Scientist: The target is a restriction endonuclease type IV Mrr domain-containing protein from Candidatus Bathyarchaeota archaeon: MSIRRSRTQPYEKGRGFEYKVKRHLEGVGYTVFRSGGSRGPADLVAIKRDEVLLIQCRLHGYLNPKRRERLRVLAGNLGARAILAYREGRRLTLEVIWGGGGGGGR

The starting antibody Fv, numbered sequentially along each chain, is: VH: EVQLVESGGGLVQPGGSLRLSCAASGFTFSSYHMTWVRQAPGKGLEWVSYINADGSKTYYADSVKGRFTISRDNSKNTLYLQMNSLRAEDTAVYYCARVANGPDYSGYDVWGQGTLVTVSS VL: DIQMTQSPSSLSASVGDRVTITCQASQDVEDDLNWYQQKPGKAPKLLIYDTDKLQTGVPSRFSGSGSGTDFTFTISSLQPEDIATYYCQQDYSYPHTFGQGTKVEIK

Co-folded model of the target and the binder:
Amino acid sequence: MSIRRSRTQPYEKGRGFEYKVKRHLEGVGYTVFRSGGSRGPADLVAIKRDEVLLIQCRLHGYLNPKRRERLRVLAGNLGARAILAYREGRRLTLEVIWGGGGGGGR
Amino acid sequence: EVQLVESGGGLVQPGGSLRLSCAASGFTFSSYHMTWVRQAPGKGLEWVSYINADGSKTYYADSVKGRFTISRDNSKNTLYLQMNSLRAEDTAVYYCARVANGPDYSGYDVWGQGTLVTVSS
Amino acid sequence: DIQMTQSPSSLSASVGDRVTITCQASQDVEDDLNWYQQKPGKAPKLLIYDTDKLQTGVPSRFSGSGSGTDFTFTISSLQPEDIATYYCQQDYSYPHTFGQGTKVEIK
Repeated sequence: MSIRRSRTQPYEKGRGFEYKVKRHLEGVGYTVFRSGGSRGPADLVAIKRDEVLLIQCRLHGYLNPKRRERLRVLAGNLGARAILAYREGRRLTLEVIWGGGGGGGR
Repeated sequence: EVQLVESGGGLVQPGGSLRLSCAASGFTFSSYHMTWVRQAPGKGLEWVSYINADGSKTYYADSVKGRFTISRDNSKNTLYLQMNSLRAEDTAVYYCARVANGPDYSGYDVWGQGTLVTVSS
Repeated sequence: DIQMTQSPSSLSASVGDRVTITCQASQDVEDDLNWYQQKPGKAPKLLIYDTDKLQTGVPSRFSGSGSGTDFTFTISSLQPEDIATYYCQQDYSYPHTFGQGTKVEIK
């Protein structure tokens, strides 16, 4: 038997934080989809009646200006909110990058 | 025409202080994040500090945290680095640089020519 | 902190040669990798951003490729004015770390 081979997945730390954010949002009533490890402008999309969140997850709380602007533009175009999720000590923080005016009017 | 000019470098004893300035011209300074990068003699580039466009967020390298303060005055188009409790290992050329703006650009796209700080007894 | 390791530390090549420099990140930085040129006594100059995008005014003999942790910088035909030290840099996370540099000389 491989002594050092483990059935534990090698990506659990990074994936673990995204999954924690996903579960938190599900716990407060969102339906949450992951973008599947792509290089798209959002890691998670959270949907609730009349609300869409576009979320980038960065364990250490930094999203570079290019990626912040990409997320902001997409959220604005969709009437969504742009969110940066990060951990500050033991606390999950959801920073609003763009509030997106609510998008409810027609 | 787009230009950054550093000033304020010089010789200082360990434990001393200096304030570096970076004068910006040829672009809308208040629209750009700014950074300081240093280079010790004969060595590579080391990021020092970063400030966002409106000055509300700052970040520091661990080696300077608590000793250096980045700031900006958007009405004067000027970036600053206050350096306190200077050490011999802070000896370097200090560059200010502009962070590229917008969703399609990145990197430090404009640099000054640098100002030398020498910390020596 | 994300460590950036360049190879080689230095190289010598003839005018017209293809030059390749590699940069390896200690963690996945996606495509958030930039390349700078620094000539002796001068400030660095941005050549390539976002892995493979050429900065305005930079000659097309310079190019970049890669993703994640492994990146390559190429000069397709080395010119005398390309004598410089080249640095990779990640801006994925703080601190924004640079590689140690690669010195390029003409034989």

Colleague: The structures and the effect of every edit are inferred from computed predictions, not measured.

Scientist: What happens with VH Lys57Phe and VH Pro103Tyr?

Colleague: That variant comes out far behind the start in the prediction. VH Lys57 originally forms a salt bridge with target Glu95, while VH Pro103 rests against target Glu69 and Arg70, with a backbone hydrogen bond to the latter. Lost charge or aromatic bulk could be responsible, but the variant has no reliable pose to inspect.

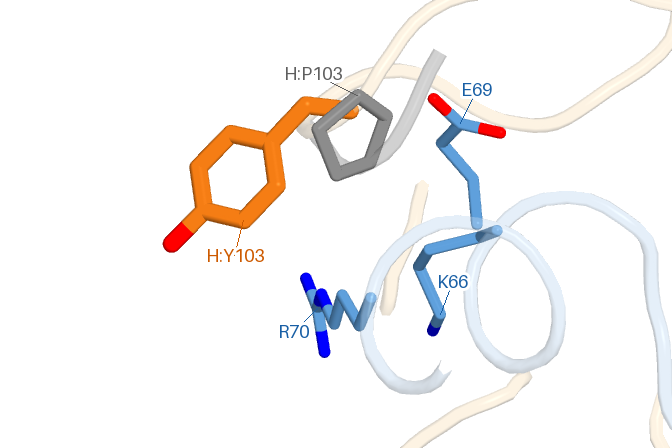
VH Pro103Tyr is overlaid on the earlier pose near target Lys66, Glu69 and Arg70, with the old side chain gray, the new orange and the target's residues blue. In every panel, a dashed line is a polar contact in that particular model; the text counts only contacts that most of the models share.

Scientist: How about VH Asp104Asn, VH Tyr108Phe and VL Ser93His?

Colleague: Together they come out ahead, and all are carried forward. VL His93 packs against target Tyr62, which the serine only grazes, so ring-to-ring contact may help. Neither VH position touches the target steadily before or after, but no edit can be credited alone.

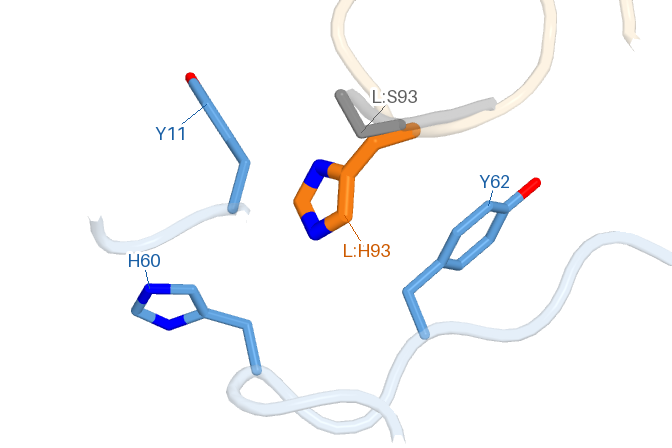
VL Ser93His is shown in the new pose near target Tyr11, His60 and Tyr62.

Scientist: And VH Pro103Ile with VL Lys53Asn?

Colleague: This falls far behind the best design so far. Removing VL Lys53 should ease repulsion from target Arg70, but the variant also gives up the proline lying against target Glu69 and Arg70. No dependable pose emerges, so the cause stays open.

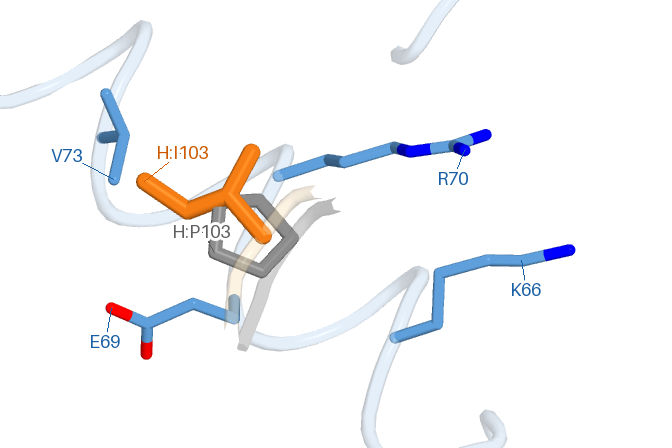
VH Pro103Ile is overlaid on the earlier pose near target Lys66, Glu69, Arg70 and Val73.

Scientist: What do VH Gly107Ala and VL Gln55His do?

Colleague: They come out behind. The pose shifts, yet neither position has a steady target contact before or after, so the contacts don't explain it.

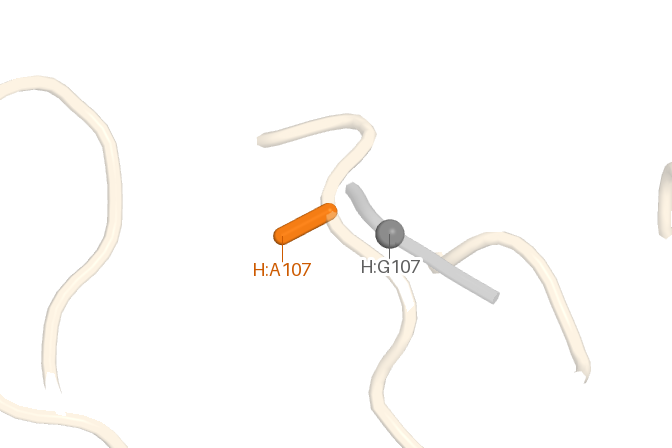
VH Gly107Ala is shown with no target residue close enough to draw.

Scientist: Suppose VH Pro103Ile is paired with VH Tyr105Asn?

Colleague: The prediction puts that behind. VH Ile103 keeps the backbone hydrogen bond to target Arg70 but trades packing against target Glu69 for Leu74. VH Asn105 also bonds to that arginine through its backbone, whereas the tyrosine merely brushes target Lys66. Meanwhile the binder shifts, and VL Tyr94 and VL His96 lose contacts with target Tyr62, which may outweigh the gains.

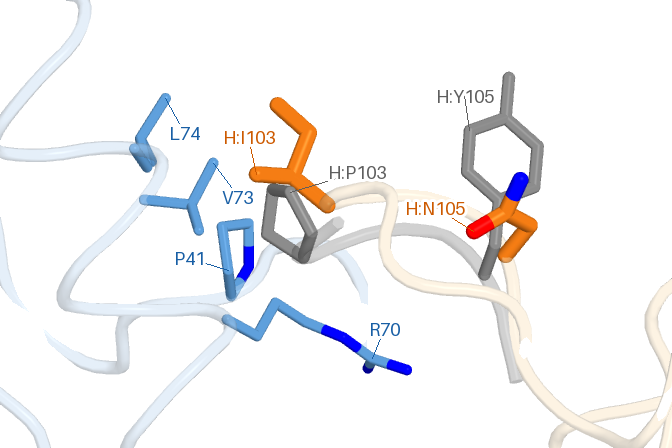
VH Pro103Ile and VH Tyr105Asn are shown in the new pose near target Pro41, Arg70, Val73 and Leu74.

Scientist: What about VL His93Asp and VL His96Gly?

Colleague: That pair comes out ahead and becomes the best design so far. Where VL His93 leans on target Tyr62, the aspartate meets target Arg58 and His60 and hydrogen bonds to the backbone of target Leu59, His60 and Tyr62. VL Gly96 gives up the histidine's hydrogen bond to target Tyr62, but perhaps makes room for the binder to resettle. In the shifted pose, VH Tyr50, VH Tyr59 and VH Val99 reach target Tyr62, Gly61 and Pro65 respectively, although salt bridges to target Arg58 and Arg70 disappear.

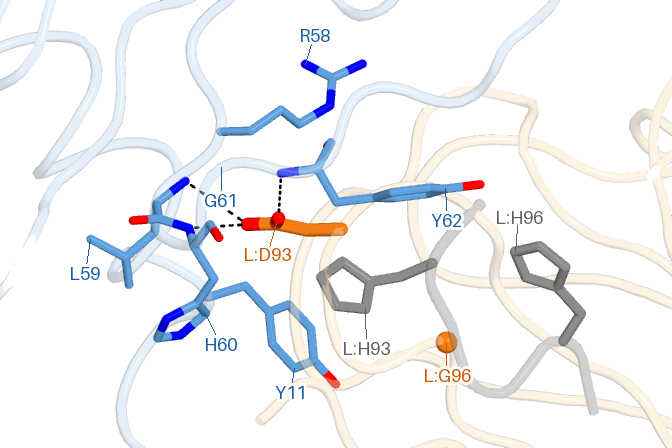
VL His93Asp and VL His96Gly are shown with target Arg58, Leu59, His60, Gly61 and Tyr62.

Scientist: And VH Asn52Gln with VL Asp93His?

Colleague: This moves ahead in the prediction, and both edits are kept. The restored VL His93 only skims target His60 and Tyr62, losing the aspartate's hydrogen bonds, while VH Gln52 just reaches target Arg68 where the asparagine has no steady contact. The benefit may be indirect: VH Lys57 gains a hydrogen bond to the target's Gly61 backbone, VL Tyr94 bonds to target His60, and VL Tyr92 settles against target Arg67.

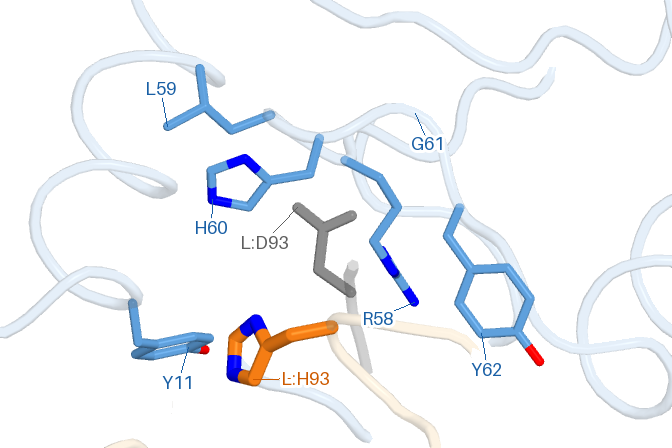
VL Asp93His is shown with target Arg58, Leu59, His60, Gly61 and Tyr62.

Scientist: How do VH Gln52Asp and VH Ser106Arg fare?

Colleague: They land far behind. The old side chains lightly touch target Arg68 and Lys66 respectively, and neither replacement holds a contact. VH Pro103 also loses its backbone hydrogen bond to target Arg70. An arginine may be unwelcome near this basic helix, though its effect isn't isolated.

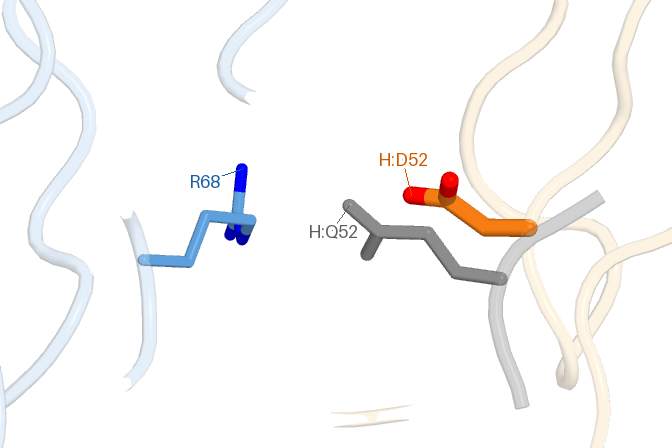
VH Gln52Asp is shown with target Arg68.

Scientist: What of VH Tyr50Met with VH Ser106Tyr?

Colleague: That variant comes out far behind too. VH Tyr106 adds packing against target Pro65 and Lys66, but VH Met50 hardly reaches target Tyr62, and contacts with target Gly61 and His60 are lost elsewhere. A flexible methionine may be a poor substitute for a flat ring against that target loop.

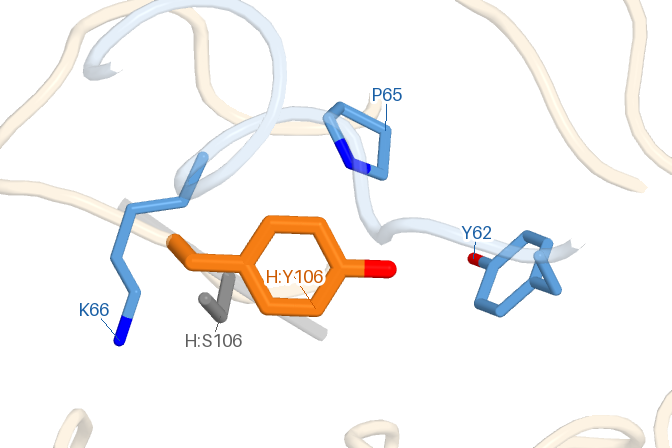
VH Ser106Tyr is shown with target Tyr62, Pro65 and Lys66.

Scientist: And VH Tyr50Arg plus VL Asp50Arg?

Colleague: The prediction places them far behind. They remove a ring that meets target Tyr62 and an acid that pairs with target Lys66. Repulsion from the basic surface is plausible, but the pose is too uncertain to show new contacts.

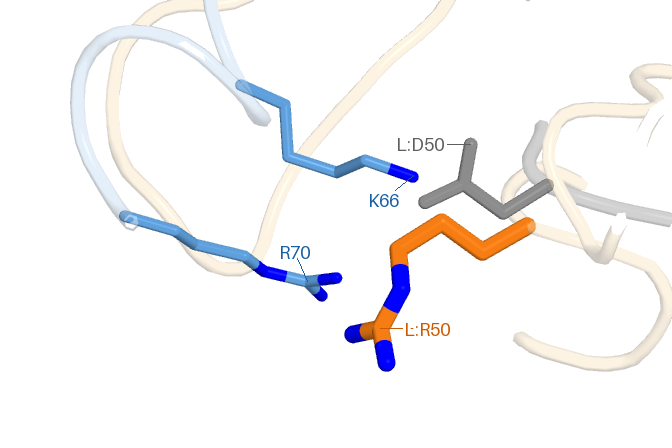
VL Asp50Arg is shown with target Lys66 and Arg70.

Scientist: What happens with VH Tyr59Arg and VL Tyr92Phe?

Colleague: They fall far behind. VH Arg59 keeps the hydrogen bond to the target's Gly61 backbone but loses the tyrosine's packing against target Gly61 and Tyr62. VL Phe92 lies against target Arg58 and Arg67 as its predecessor does. The missing VH ring is a likely contributor, along with hydrogen bonds lost by VH Lys57 and VL Tyr94.

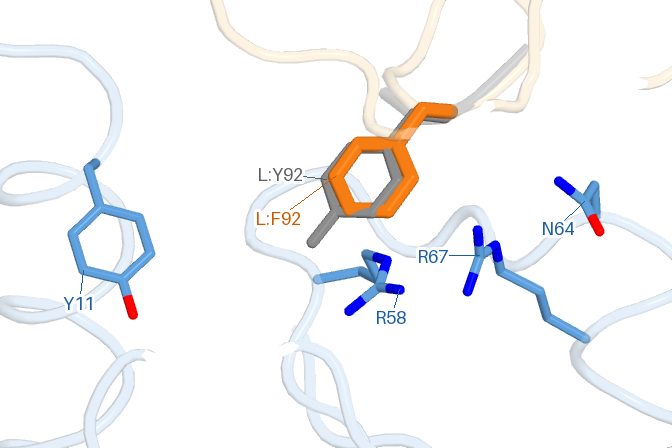
VL Tyr92Phe is shown with target Tyr11, Arg58, Asn64 and Arg67.

Scientist: How about VL Asp31Thr and VL Pro95Ser?

Colleague: This pair comes out behind. VL Asp31 forms salt bridges with target Lys66 and Arg67, whereas neutral threonine only hydrogen bonds to the arginine. VL Ser95 loses the proline's fit against target Tyr62. Either loss could matter.

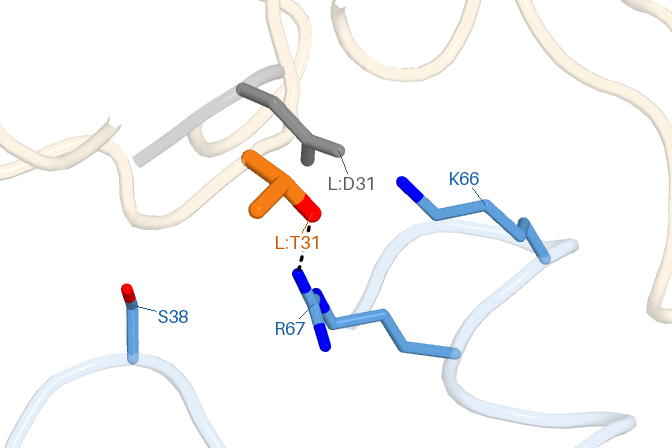
VL Asp31Thr is shown with target Ser38, Lys66 and Arg67.

Scientist: What if VH Tyr59His, VH Asn104Ser and VL Tyr92Phe come together?

Colleague: They end up behind in the prediction. VH His59 preserves packing against target Gly61 and Tyr62 but not the backbone hydrogen bond. Arginine does the reverse there, suggesting that tyrosine suits the site by supplying both. VH Ser104 also loses a faint touch on target Arg70, while VL Phe92 keeps its packing.

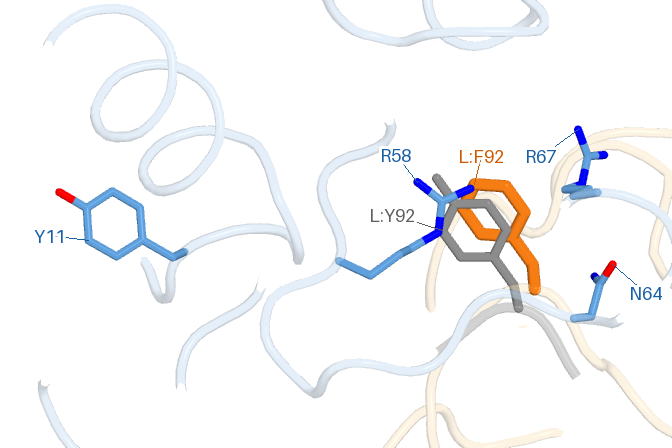
VL Tyr92Phe is shown beside target Tyr11, Arg58, Asn64 and Arg67.

Scientist: And VH Tyr50His with VL Asp28Asn?

Colleague: That comes out behind. VH His50 still sits against target Tyr62, and VL position 28 has no steady contact either way. The cost may lie elsewhere, as VL Glu30 loses its salt bridge to target Arg67 and VL Tyr94 its hydrogen bond to target His60.

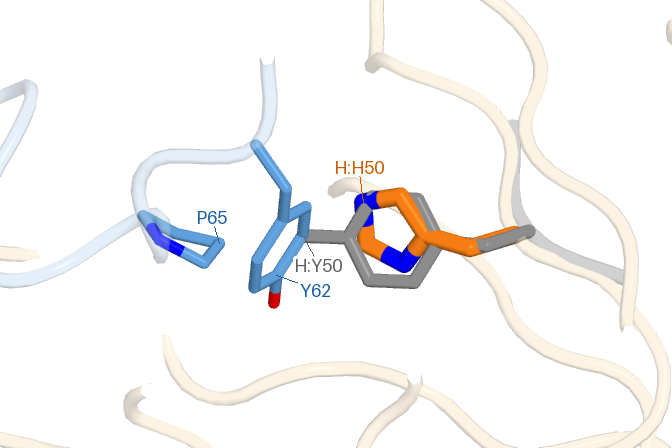
VH Tyr50His is shown with target Tyr62 and Pro65.

Scientist: What do VL Asp28Met and VL Asp31Pro do?

Colleague: They put the variant behind. VL Met28 gains only a glancing contact with target Ser38. VL Pro31 stays near target Lys66 and Arg67 but cannot make the aspartate's salt bridges, and VL Glu30 loses its bridge too. This again suggests that negative charge matters here.

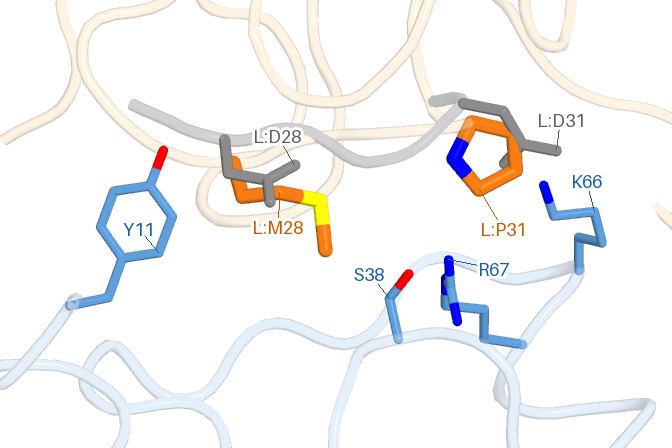
VL Asp31Pro and VL Asp28Met are shown with target Tyr11, Ser38, Lys66 and Arg67.

Scientist: And VH Tyr105Val with VL Tyr92Phe?

Colleague: The prediction has them behind. Local contacts change little: VH Val105 still grazes target Lys66, and VL Phe92 still meets target Arg58 and Arg67. However, VL Tyr94 loses its bond to target His60 and VL Pro95 its packing against target Tyr62. Every variant with VL Tyr92Phe shares those losses, so the hydroxyl may help indirectly, but they also occur without that edit.

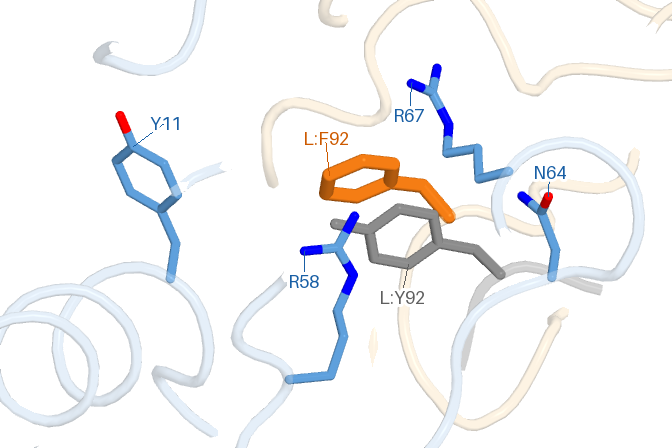
VL Tyr92Phe is shown near target Tyr11, Arg58, Asn64 and Arg67.

Scientist: Which design is best overall?

Colleague: The one carrying VH Asn52Gln, VH Asp104Asn, VH Tyr108Phe, VL Ser93His and VL His96Gly. It comes out far ahead of the start, with a confidently predicted interface: VH: EVQLVESGGGLVQPGGSLRLSCAASGFTFSSYHMTWVRQAPGKGLEWVSYIQADGSKTYYADSVKGRFTISRDNSKNTLYLQMNSLRAEDTAVYYCARVANGPNYSGFDVWGQGTLVTVSS VL: DIQMTQSPSSLSASVGDRVTITCQASQDVEDDLNWYQQKPGKAPKLLIYDTDKLQTGVPSRFSGSGSGTDFTFTISSLQPEDIATYYCQQDYHYPGTFGQGTKVEIK

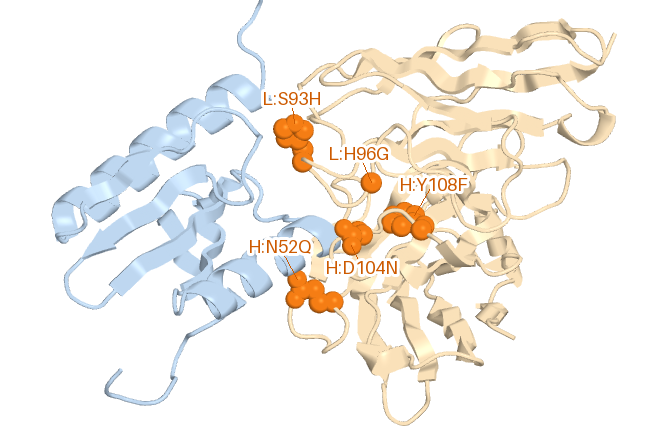
The whole final complex shows the target in pale blue and the binder in pale orange, with side chains that differ from the start as orange spheres.

Scientist: So what does this target want from a binder?

Colleague: The predictions favor acids at VL positions 30, 31, 32 and 50, facing target Lys66 and Arg67. Around the target loop from His60 to Tyr62, they favor rings and hydrogen bonds, supplied by VH Tyr50, VH Tyr59, VL Tyr94 and VL Pro95, with a tiny residue at VL 96 perhaps allowing the fit. VH Lys57 pairs with target Glu95, VH His33 and VH Val99 cover target Pro65, VH Pro103 meets target Glu69 and Arg70, and VL Tyr92 lies against target Arg58 and Arg67.

Because the edits come in groups, each preference is an inference. Still, the predictions argue against neutralizing VL Asp31, adding arginines near the target's basic helix, enlarging VH Pro103, or replacing the tyrosines that meet target Gly61 and Tyr62.